Scientist: The surface to be covered lies on a bacterial SDR family oxidoreductase, where loops and helices present a mix of hydrophobic, polar and charged side chains.

The target sequence is: MSLTGKVAVITGGGTGIGFGIASVLSGRGMRVVLAQKGVAVAERALAEAPHIEGIALEVDIASRASVDAMVGVACAAFGRIDLLVNNASLTGPAAVSSFLDCSEAQLDEIVDVNLKGTFHCSQAVARRMVAAGHGGSIVHIASVGAFAAQELASVYCATKAAQASLAQSMALELAPHGIRVNAVAPGDIYTPANAAIVSDLASAGATGKYLRTTPLGRRGTPEDIGHAVAFLASDEASFVTGTTLTVDGGFLSY

The starting minibinder, 66 residues long, is: ESFLERIIRILKEKYEAAPEDDKKLKERIERIMFTFFMVFDGDDDSPDDNMTDEDLDKLINKLIAS

Structure prediction before any mutation:
């Protein structure tokens, strides 16, 4: 149903999937908070999209104090938070290692951002929703990696599975407060960052054995994820809580 | 050049340099590319990019060997 006038906080909202989610939610009439480590990224994104009604805020989700400050500013700016999207996660080389060679420092960093960061934001926002008495929605952005192993990504995949499990626990406990909690597990999503990779491998003669195809015959977009989030946040999903919605074009179905 | 583009460029160079008949090495490099592809979701402007190309090369060699 209408999301008009409601407020969303999207962590990692300044780029990629996070910005696609923010754009879709804004198109549904929401005001958005792009909560970003390195806030200049989110400020640039908003400057380049002046039709989006929102603000950019600095956050390090691994720091509880940083999260509390960000949530406080978001509430001061808009008076309420109706939706939290936990999209920020550790990516790149910091999230990749073999199981046998994963250092204690890498393990800690991935867990601190992906699991504890999700917990920090969820707890801070849920407390505000409970105090306000209006209910709300929380969506964790997990991954198909929550359900199917990805080589060299064991801790990353474990944290994504933990997000799905946490959604179930939060849904159970927050239901009396009218707060629904779900996860979305994206599959292979096109971003500018990964667009050239497929072309480069094909031109080099790579078989594509490890570039699993998506049965719907295309890669997903950040907007595909945004539409799923908008549904889960809407009144049309009023009986949907505690689930993980795979948005993968069939990636996991074979 | 973004951080992901640097990683993929180094991986592509290693793939192209690998002996044509070393199928295990080529498959290993493809798996590493796929993992970065799936894990790295649009964070082109990561503020913590202190790694030089030499640092990335060492990391990638470690992943290949592991």
């Amino acid at each position: 149903m209408s999301l008009t006038g409601k407020v969303a906080v999207i962590t990692g909202g300044g780029t990629g999937i996070g910005f696609g989610i923010a754009s879709v939610l804004s198109g549904r009439g929401m005001r958005v908070v792009l909560a970003q480590k390195g806030v200049a990224v989110a400020e640039r994104a908003l400057a380049e999209a002046p039709h989006i009604e929102g603000i950019a805020l600095e956050v390090d989700i691994a720091s509880r104090a940083s999260v509390d400050a960000m949530v406080g500013v978001a509430c001061a700016a808009f008076g309420r938070i109706d939706l939290l999207v936990n999209n920020a996660s550790l990516t790149g080389p910091a999230a990749v290692s073999s199981f046998l060679d994963c250092s204690e420092a890498q393990l800690d960093e991935i867990v601190d951002v992906n699991l504890k960061g999700t917990f920090h934001c969820s707890q801070a926002v849920a407390r505000r929703m409970v105090a306000a008495g209006h209910g709300g929605s929380i969506v964790h952005i997990a991954s198909v990696g929550a359900f199917a192993a990805q080589e060299l990504a064991s801790v990353y995949c474990a944290t994504k599975a933990a997000q799905a499990s946490l959604a179930q626990s939060m849904a159970l406990e927050l239901a009396p407060h009218g707060i629904r909690v779900n996860a979305v597990a994206p599959g292979d999503i096109y971003t500018p960052a990964n667009a050239a990779i497929v072309s480069d491998l094909a031109s080099a003669g790579a078989t594509g054995k490890y570039l699993r195809t998506t049965p719907l015959g295309r890669r997903g977009t950040p907007e595909d994820i945004g539409h799923a989030v908008a549904f889960l946040a809407s009144d049309e999903a009023s009986f949907v809580t505690g689930t993980t919605l795979t948005v993968d074009g069939g990636f996991l179905s074979y | 050049e973004s951080f992901l583009e640097r990683i993929i460029r180094i991986l592509k160079e290693k793939y192209e340099a690998a002996p044509e008949d070393d199928k295990k090495l080529k498959e290993r490099i493809e798996r590493i590319m796929f993992t970065f592809f799936m894990v790295f979701d649009g964070d082109d402007d990561s503020p913590d990019d202190n790694m030089t190309d030499e640092d990335l090369d060492k990391l990638i060699n470690k992943l290949i060997a592991s």

Colleague: All the structures and effects we discuss are computed from predictions of the interface, not measured.

Scientist: What does the candidate with M38F and L59F do?

Colleague: Predicted affinity is higher, so it becomes the reference, the design we build on and compare against. The start has no reliable placement. Now Phe38 in binder helix 2 meets target Val144 and Gln150, and Phe59 in helix 3 meets target Pro93 and Val96. Either ring may help seat the binder.

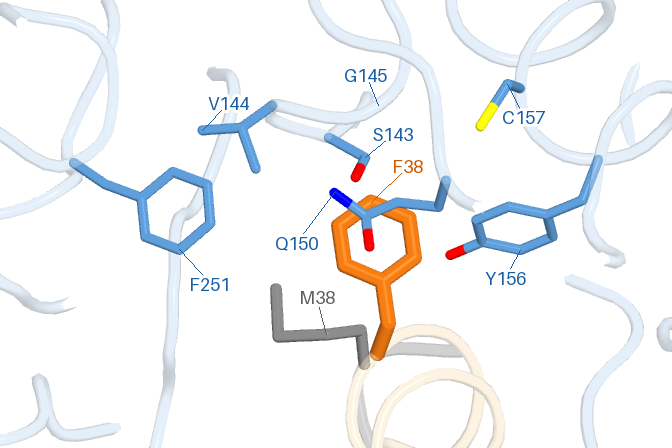
M38F near target Val144, Gln150 and Tyr156, with the old side chain gray, the new one orange and target residues blue. Each close-up shows one of several predicted models, with close polar atoms joined by dashes; the text counts only contacts that most of the models share.

Scientist: And E27I with F38S?

Colleague: The calculation disfavors them, and the placement becomes uncertain. Isoleucine cannot keep binder Glu27's salt bridge to target Lys209, and serine probably cannot fill the space against target Val144.

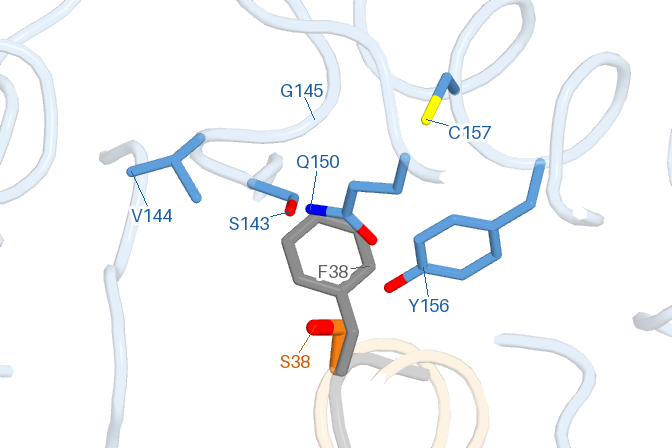
F38S beside target Val144 and Gln150.

Scientist: What about E5Q, E30L and D45Y?

Colleague: These mutations are expected to enhance affinity and are kept. Binder Leu30 trades hydrogen bonds with target Thr207 for contact with Tyr210, plausibly a good hydrophobic match. In the binder's loop, position 45 moves from target Val41 to Lys37 and makes a backbone hydrogen bond to Thr91. Binder position 5 has no stable contact either way.

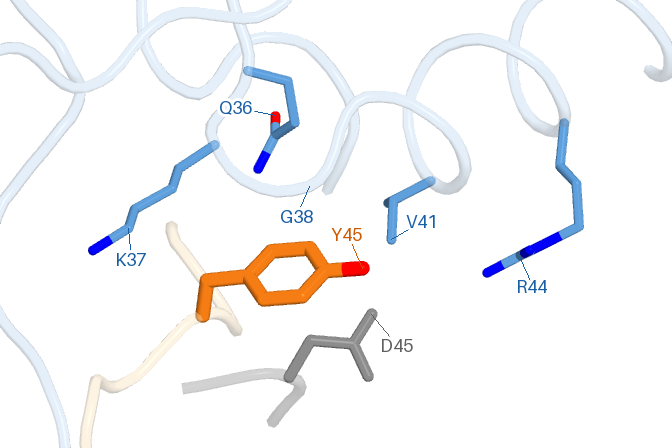
D45Y near target Lys37 and Val41.

Scientist: How do T35W, F37E and Y45Q fare?

Colleague: They are predicted to impair binding severely, leaving no dependable placement. Binder Thr35 loses its hydrogen bonds to target Gln150 and Glu151, and Tyr45's contacts go too. Glutamate also seems ill suited to target Ile197, Val198 and Leu211, which binder Phe37 covers in the reference.

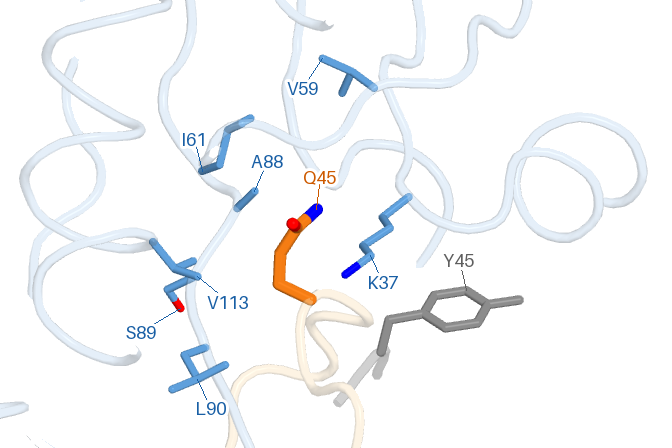
Y45Q laid onto the earlier pose, near target Lys37 and Leu90.

Scientist: What happens with L4F, I7F and L30A?

Colleague: The modelled interaction gets weaker. In binder helix 1, Phe7 simply keeps target Pro93, while Phe4 keeps target Ala193 but loses Asn194. Binder Ala30 leaves target Tyr210, perhaps because it is too short.

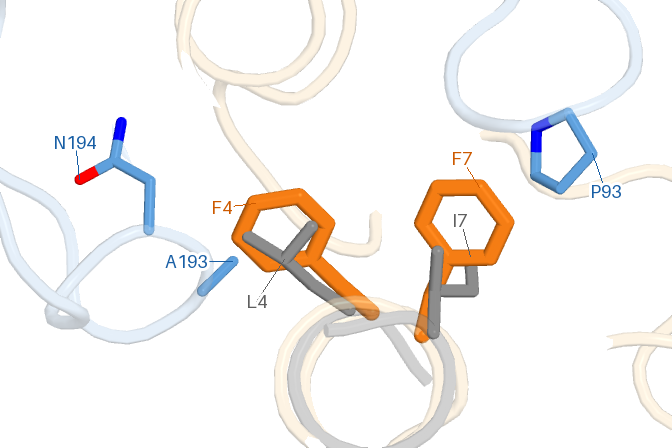
L4F and I7F with target Pro93, Ala193 and Asn194.

Scientist: And F40R, S46Y and F59E?

Colleague: Predicted affinity is far lower. Binder Phe40 lies against target Thr91 and Gly92, whereas arginine hydrogen bonds to target Asn87 but approaches Lys160, where repulsion is likely. Binder Glu59 sets a charge against nonpolar target Pro93, and Tyr46 reaches target Leu90.

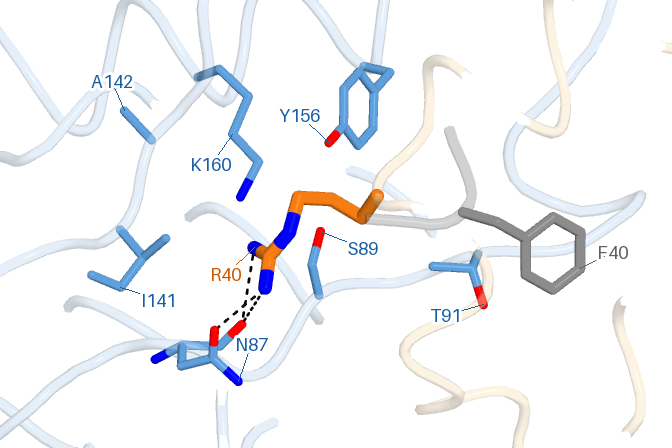
F40R among target Asn87, Thr91 and Lys160.

Scientist: What of F37L with D43N?

Colleague: The pair is predicted to improve binding and joins the reference. Binder Leu37 keeps target Asn194, Ile197 and Leu211 but leaves Asp188, Val198 and Arg219, so a smaller hydrophobe may fit better beside those charges. Binder position 43 only grazes the target, before and after.

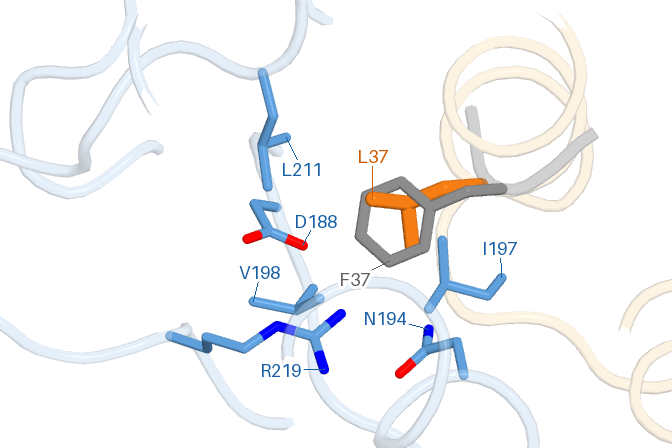
F37L with target Asp188, Ile197, Leu211 and Arg219.

Scientist: How about Y15W, L30F and F40L?

Colleague: That candidate is expected to reduce affinity. The larger binder residues add little: Trp15 still meets target Ala204, and Phe30 adds target Ala206. Binder Leu40 loses target Gly92, which a flat ring may cover better.

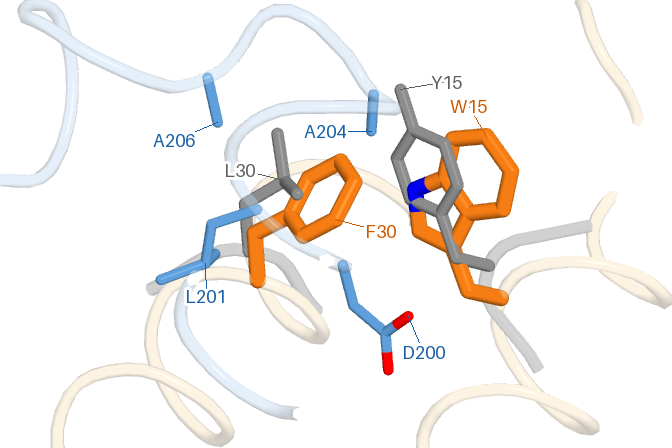
L30F and Y15W near target Leu201, Ala204 and Ala206.

Scientist: And R31Q with N61D?

Colleague: Predicted affinity is about the same, so the reference stands. Binder Gln31 gives up a salt bridge with target Glu151 yet still touches it and Tyr210, suggesting the charge is dispensable. Binder position 61 makes no lasting contact.

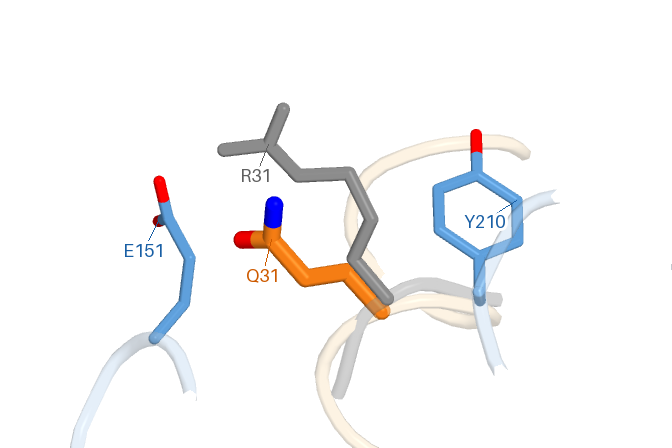
R31Q beside target Glu151 and Tyr210.

Scientist: What do F34K and V39L do?

Colleague: They are disfavored by the calculation. Binder Lys34 keeps target Tyr210 but loses Gln150 and Leu211. Binder Leu39 loses the backbone hydrogen bond to target Tyr156, possibly because its extra length shifts the helix end.

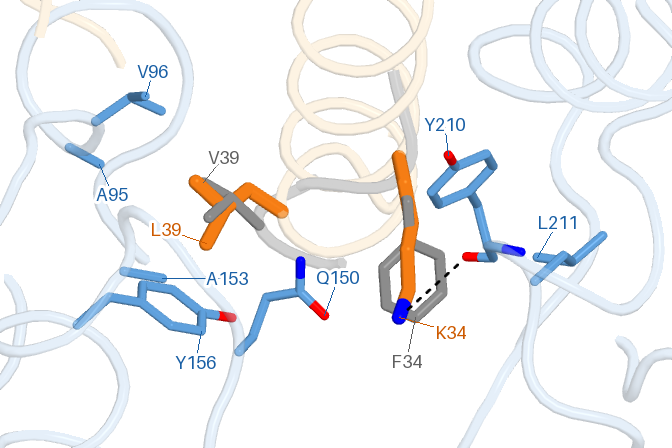
V39L and F34K with target Val96, Tyr156 and Tyr210.

Scientist: And D41Y with L63A?

Colleague: The modelled interaction gets much weaker. Binder Asp41 only skims the target, while tyrosine presses against target Gly187, Asp188 and Ile189 and hydrogen bonds to Asp188. Those gains may conceal crowding, or the cost may come from binder Ala63 losing target Val96.

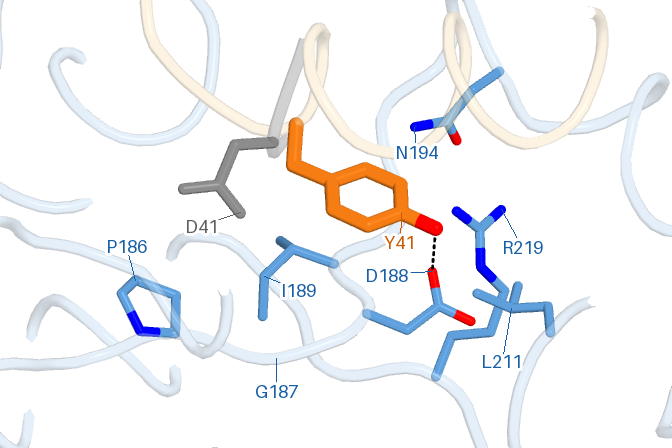
D41Y near target Gly187, Asp188 and Ile189.

Scientist: What if R31Q comes with F34A?

Colleague: The calculation favors this pair, and both carry forward. Binder Gln31 behaves as before, and Ala34 retains only target Tyr210, while binder Arg28 gains target Leu152. The earlier neutral result with R31Q points toward F34A without isolating it. Lost contacts do not explain a gain, though alanine might let the helix settle where lysine does not.

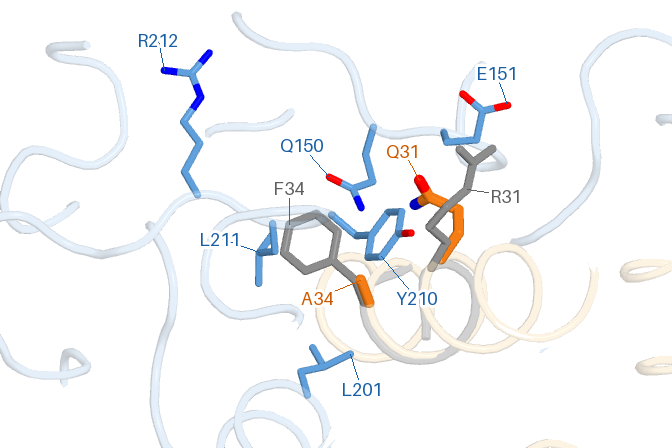
F34A and R31Q with target Gln150, Glu151 and Tyr210.

Scientist: How do S2T, L25K and D41N compare?

Colleague: Predicted affinity is higher, making this the reference. Binder position 41 switches its hydrogen bond from target Tyr156 to the Ala142 backbone, which may suit a neutral amide, and binder Val39's backbone now bonds to Tyr156. Binder Thr2 sits more fully on target Ala193, while Lys25 has no consistent partner.

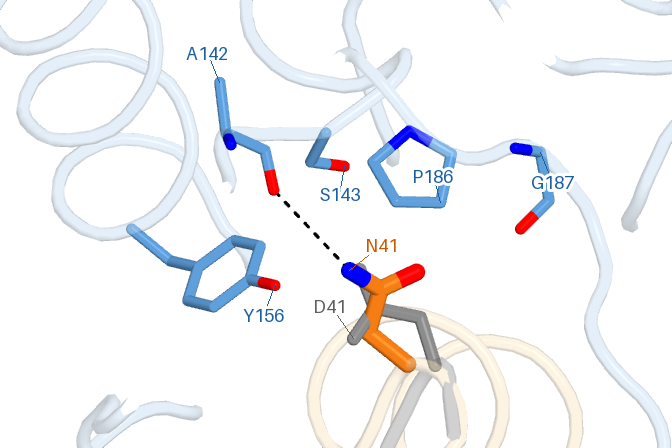
D41N beside target Ala142 and Tyr156.

Scientist: What about I7T, N41V and L63V?

Colleague: They are predicted to impair binding. Binder Val41 has no polar side chain and loses the bond to target Ala142, a plausible cost. Binder Thr7 stays on target Pro93, and Val63 shifts from target Val96 to Leu152.

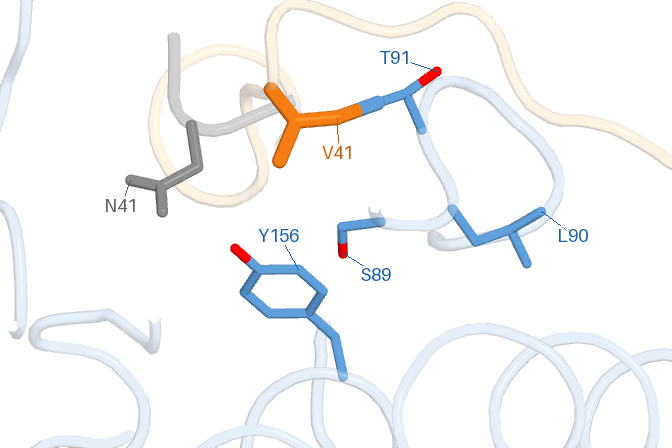
N41V near target Thr91 and Tyr156, with the old binder laid onto the new pose.

Scientist: And F36T with S46L?

Colleague: Predicted affinity is lower. Binder Phe36 spans target Gly92, Pro93 and Val96, whereas threonine touches Ile197 instead, probably leaving that patch poorly covered. Binder Leu46 makes only glancing contact.

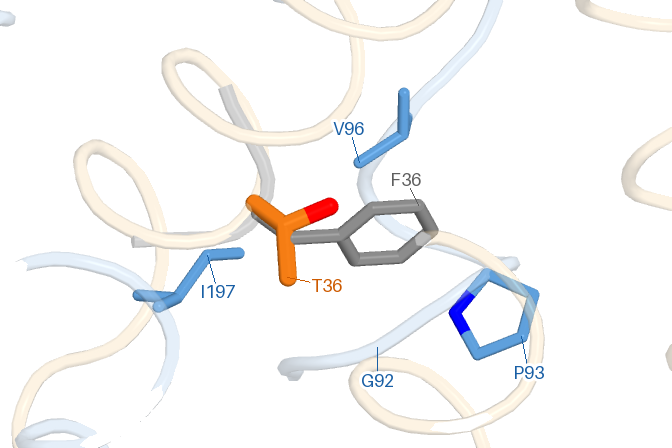
F36T with target Gly92, Pro93, Val96 and Ile197.

Scientist: What comes of E27W, F40L and N43Y?

Colleague: They are expected to reduce affinity sharply. Binder Trp27 exchanges the salt bridge with target Lys209 for packing, Leu40 touches more of the target, and Tyr43 remains peripheral. These local contacts do not explain the drop, though binder helix 1 loses contacts with target Ala193 and Ile197.

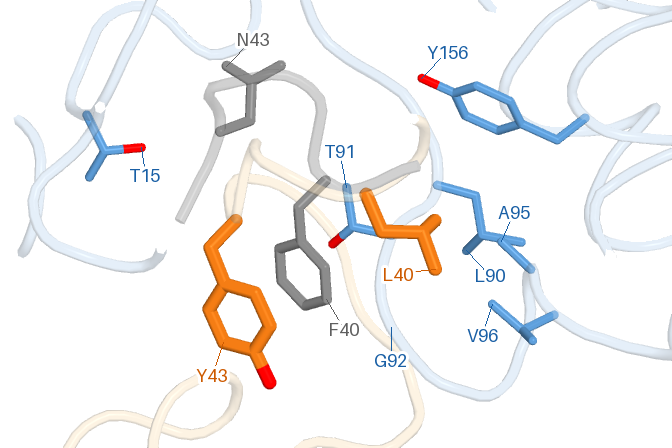
F40L and N43Y near target Thr15, Thr91 and Tyr156.

Scientist: And T2L with E27M?

Colleague: The modelled interaction is essentially unchanged, so neither is kept. Binder Leu2 still rests on target Ala193. Binder Met27 forfeits the salt bridge to target Lys209, which therefore seems to matter little.

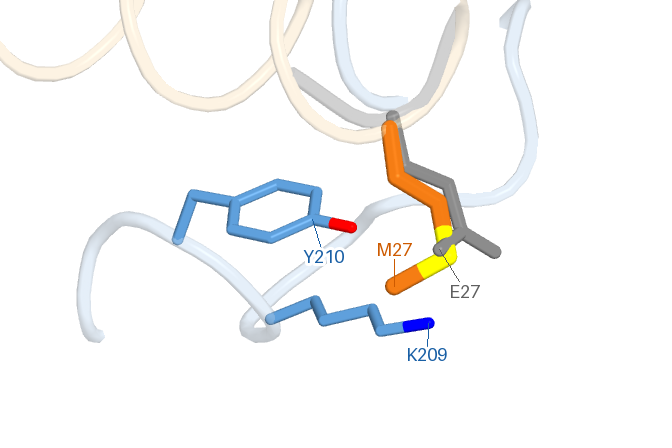
E27M beside target Lys209 and Tyr210.

Scientist: Which design is best overall?

Colleague: The candidate that adds S2T, L25K and D41N, with a confidently modelled interface and far higher predicted affinity than the start. It also carries E5Q, E30L, R31Q, F34A, F37L, M38F, D43N, D45Y and L59F.

Its sequence is: ETFLQRIIRILKEKYEAAPEDDKKKKERILQIMATFLFVFNGNDYSPDDNMTDEDLDKFINKLIAS

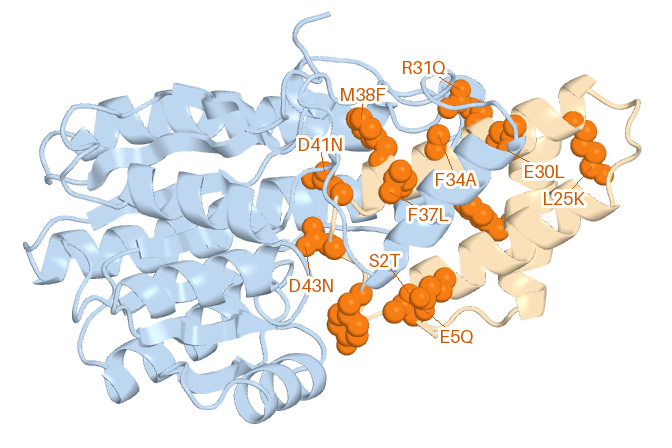
The final complex, with the target pale blue, the binder pale orange and side chains that differ from the start as orange spheres.

Scientist: So what does this target want from a binder?

Colleague: The predictions favor a largely hydrophobic helix 2, although grouped mutations make each preference an inference. Aromatic rings suit binder position 36 against target Pro93 and Val96, position 38 against target Val144 and Tyr156, and position 40 against target Thr91 and Gly92. Leucines suit binder position 30, by target Leu201 and Tyr210, and position 37, by target Ile197 and Leu211. Between them, the binder's Ala34, Thr35 and Val39 stay compact, the latter two supplying hydrogen bonds.

Outside that helix, the calculation favors a small amide at binder position 41, facing the target Ala142 backbone, and hydrophobic Phe59 and Leu63 over target Pro93 and Val96. The salt bridges from binder positions 27 and 31 appear optional. It disfavors candidates that put charges at binder positions 34, 37, 40 or 59, shrink 30, 36, 38, 40 or 63, or place a bulky or nonpolar side chain at 41.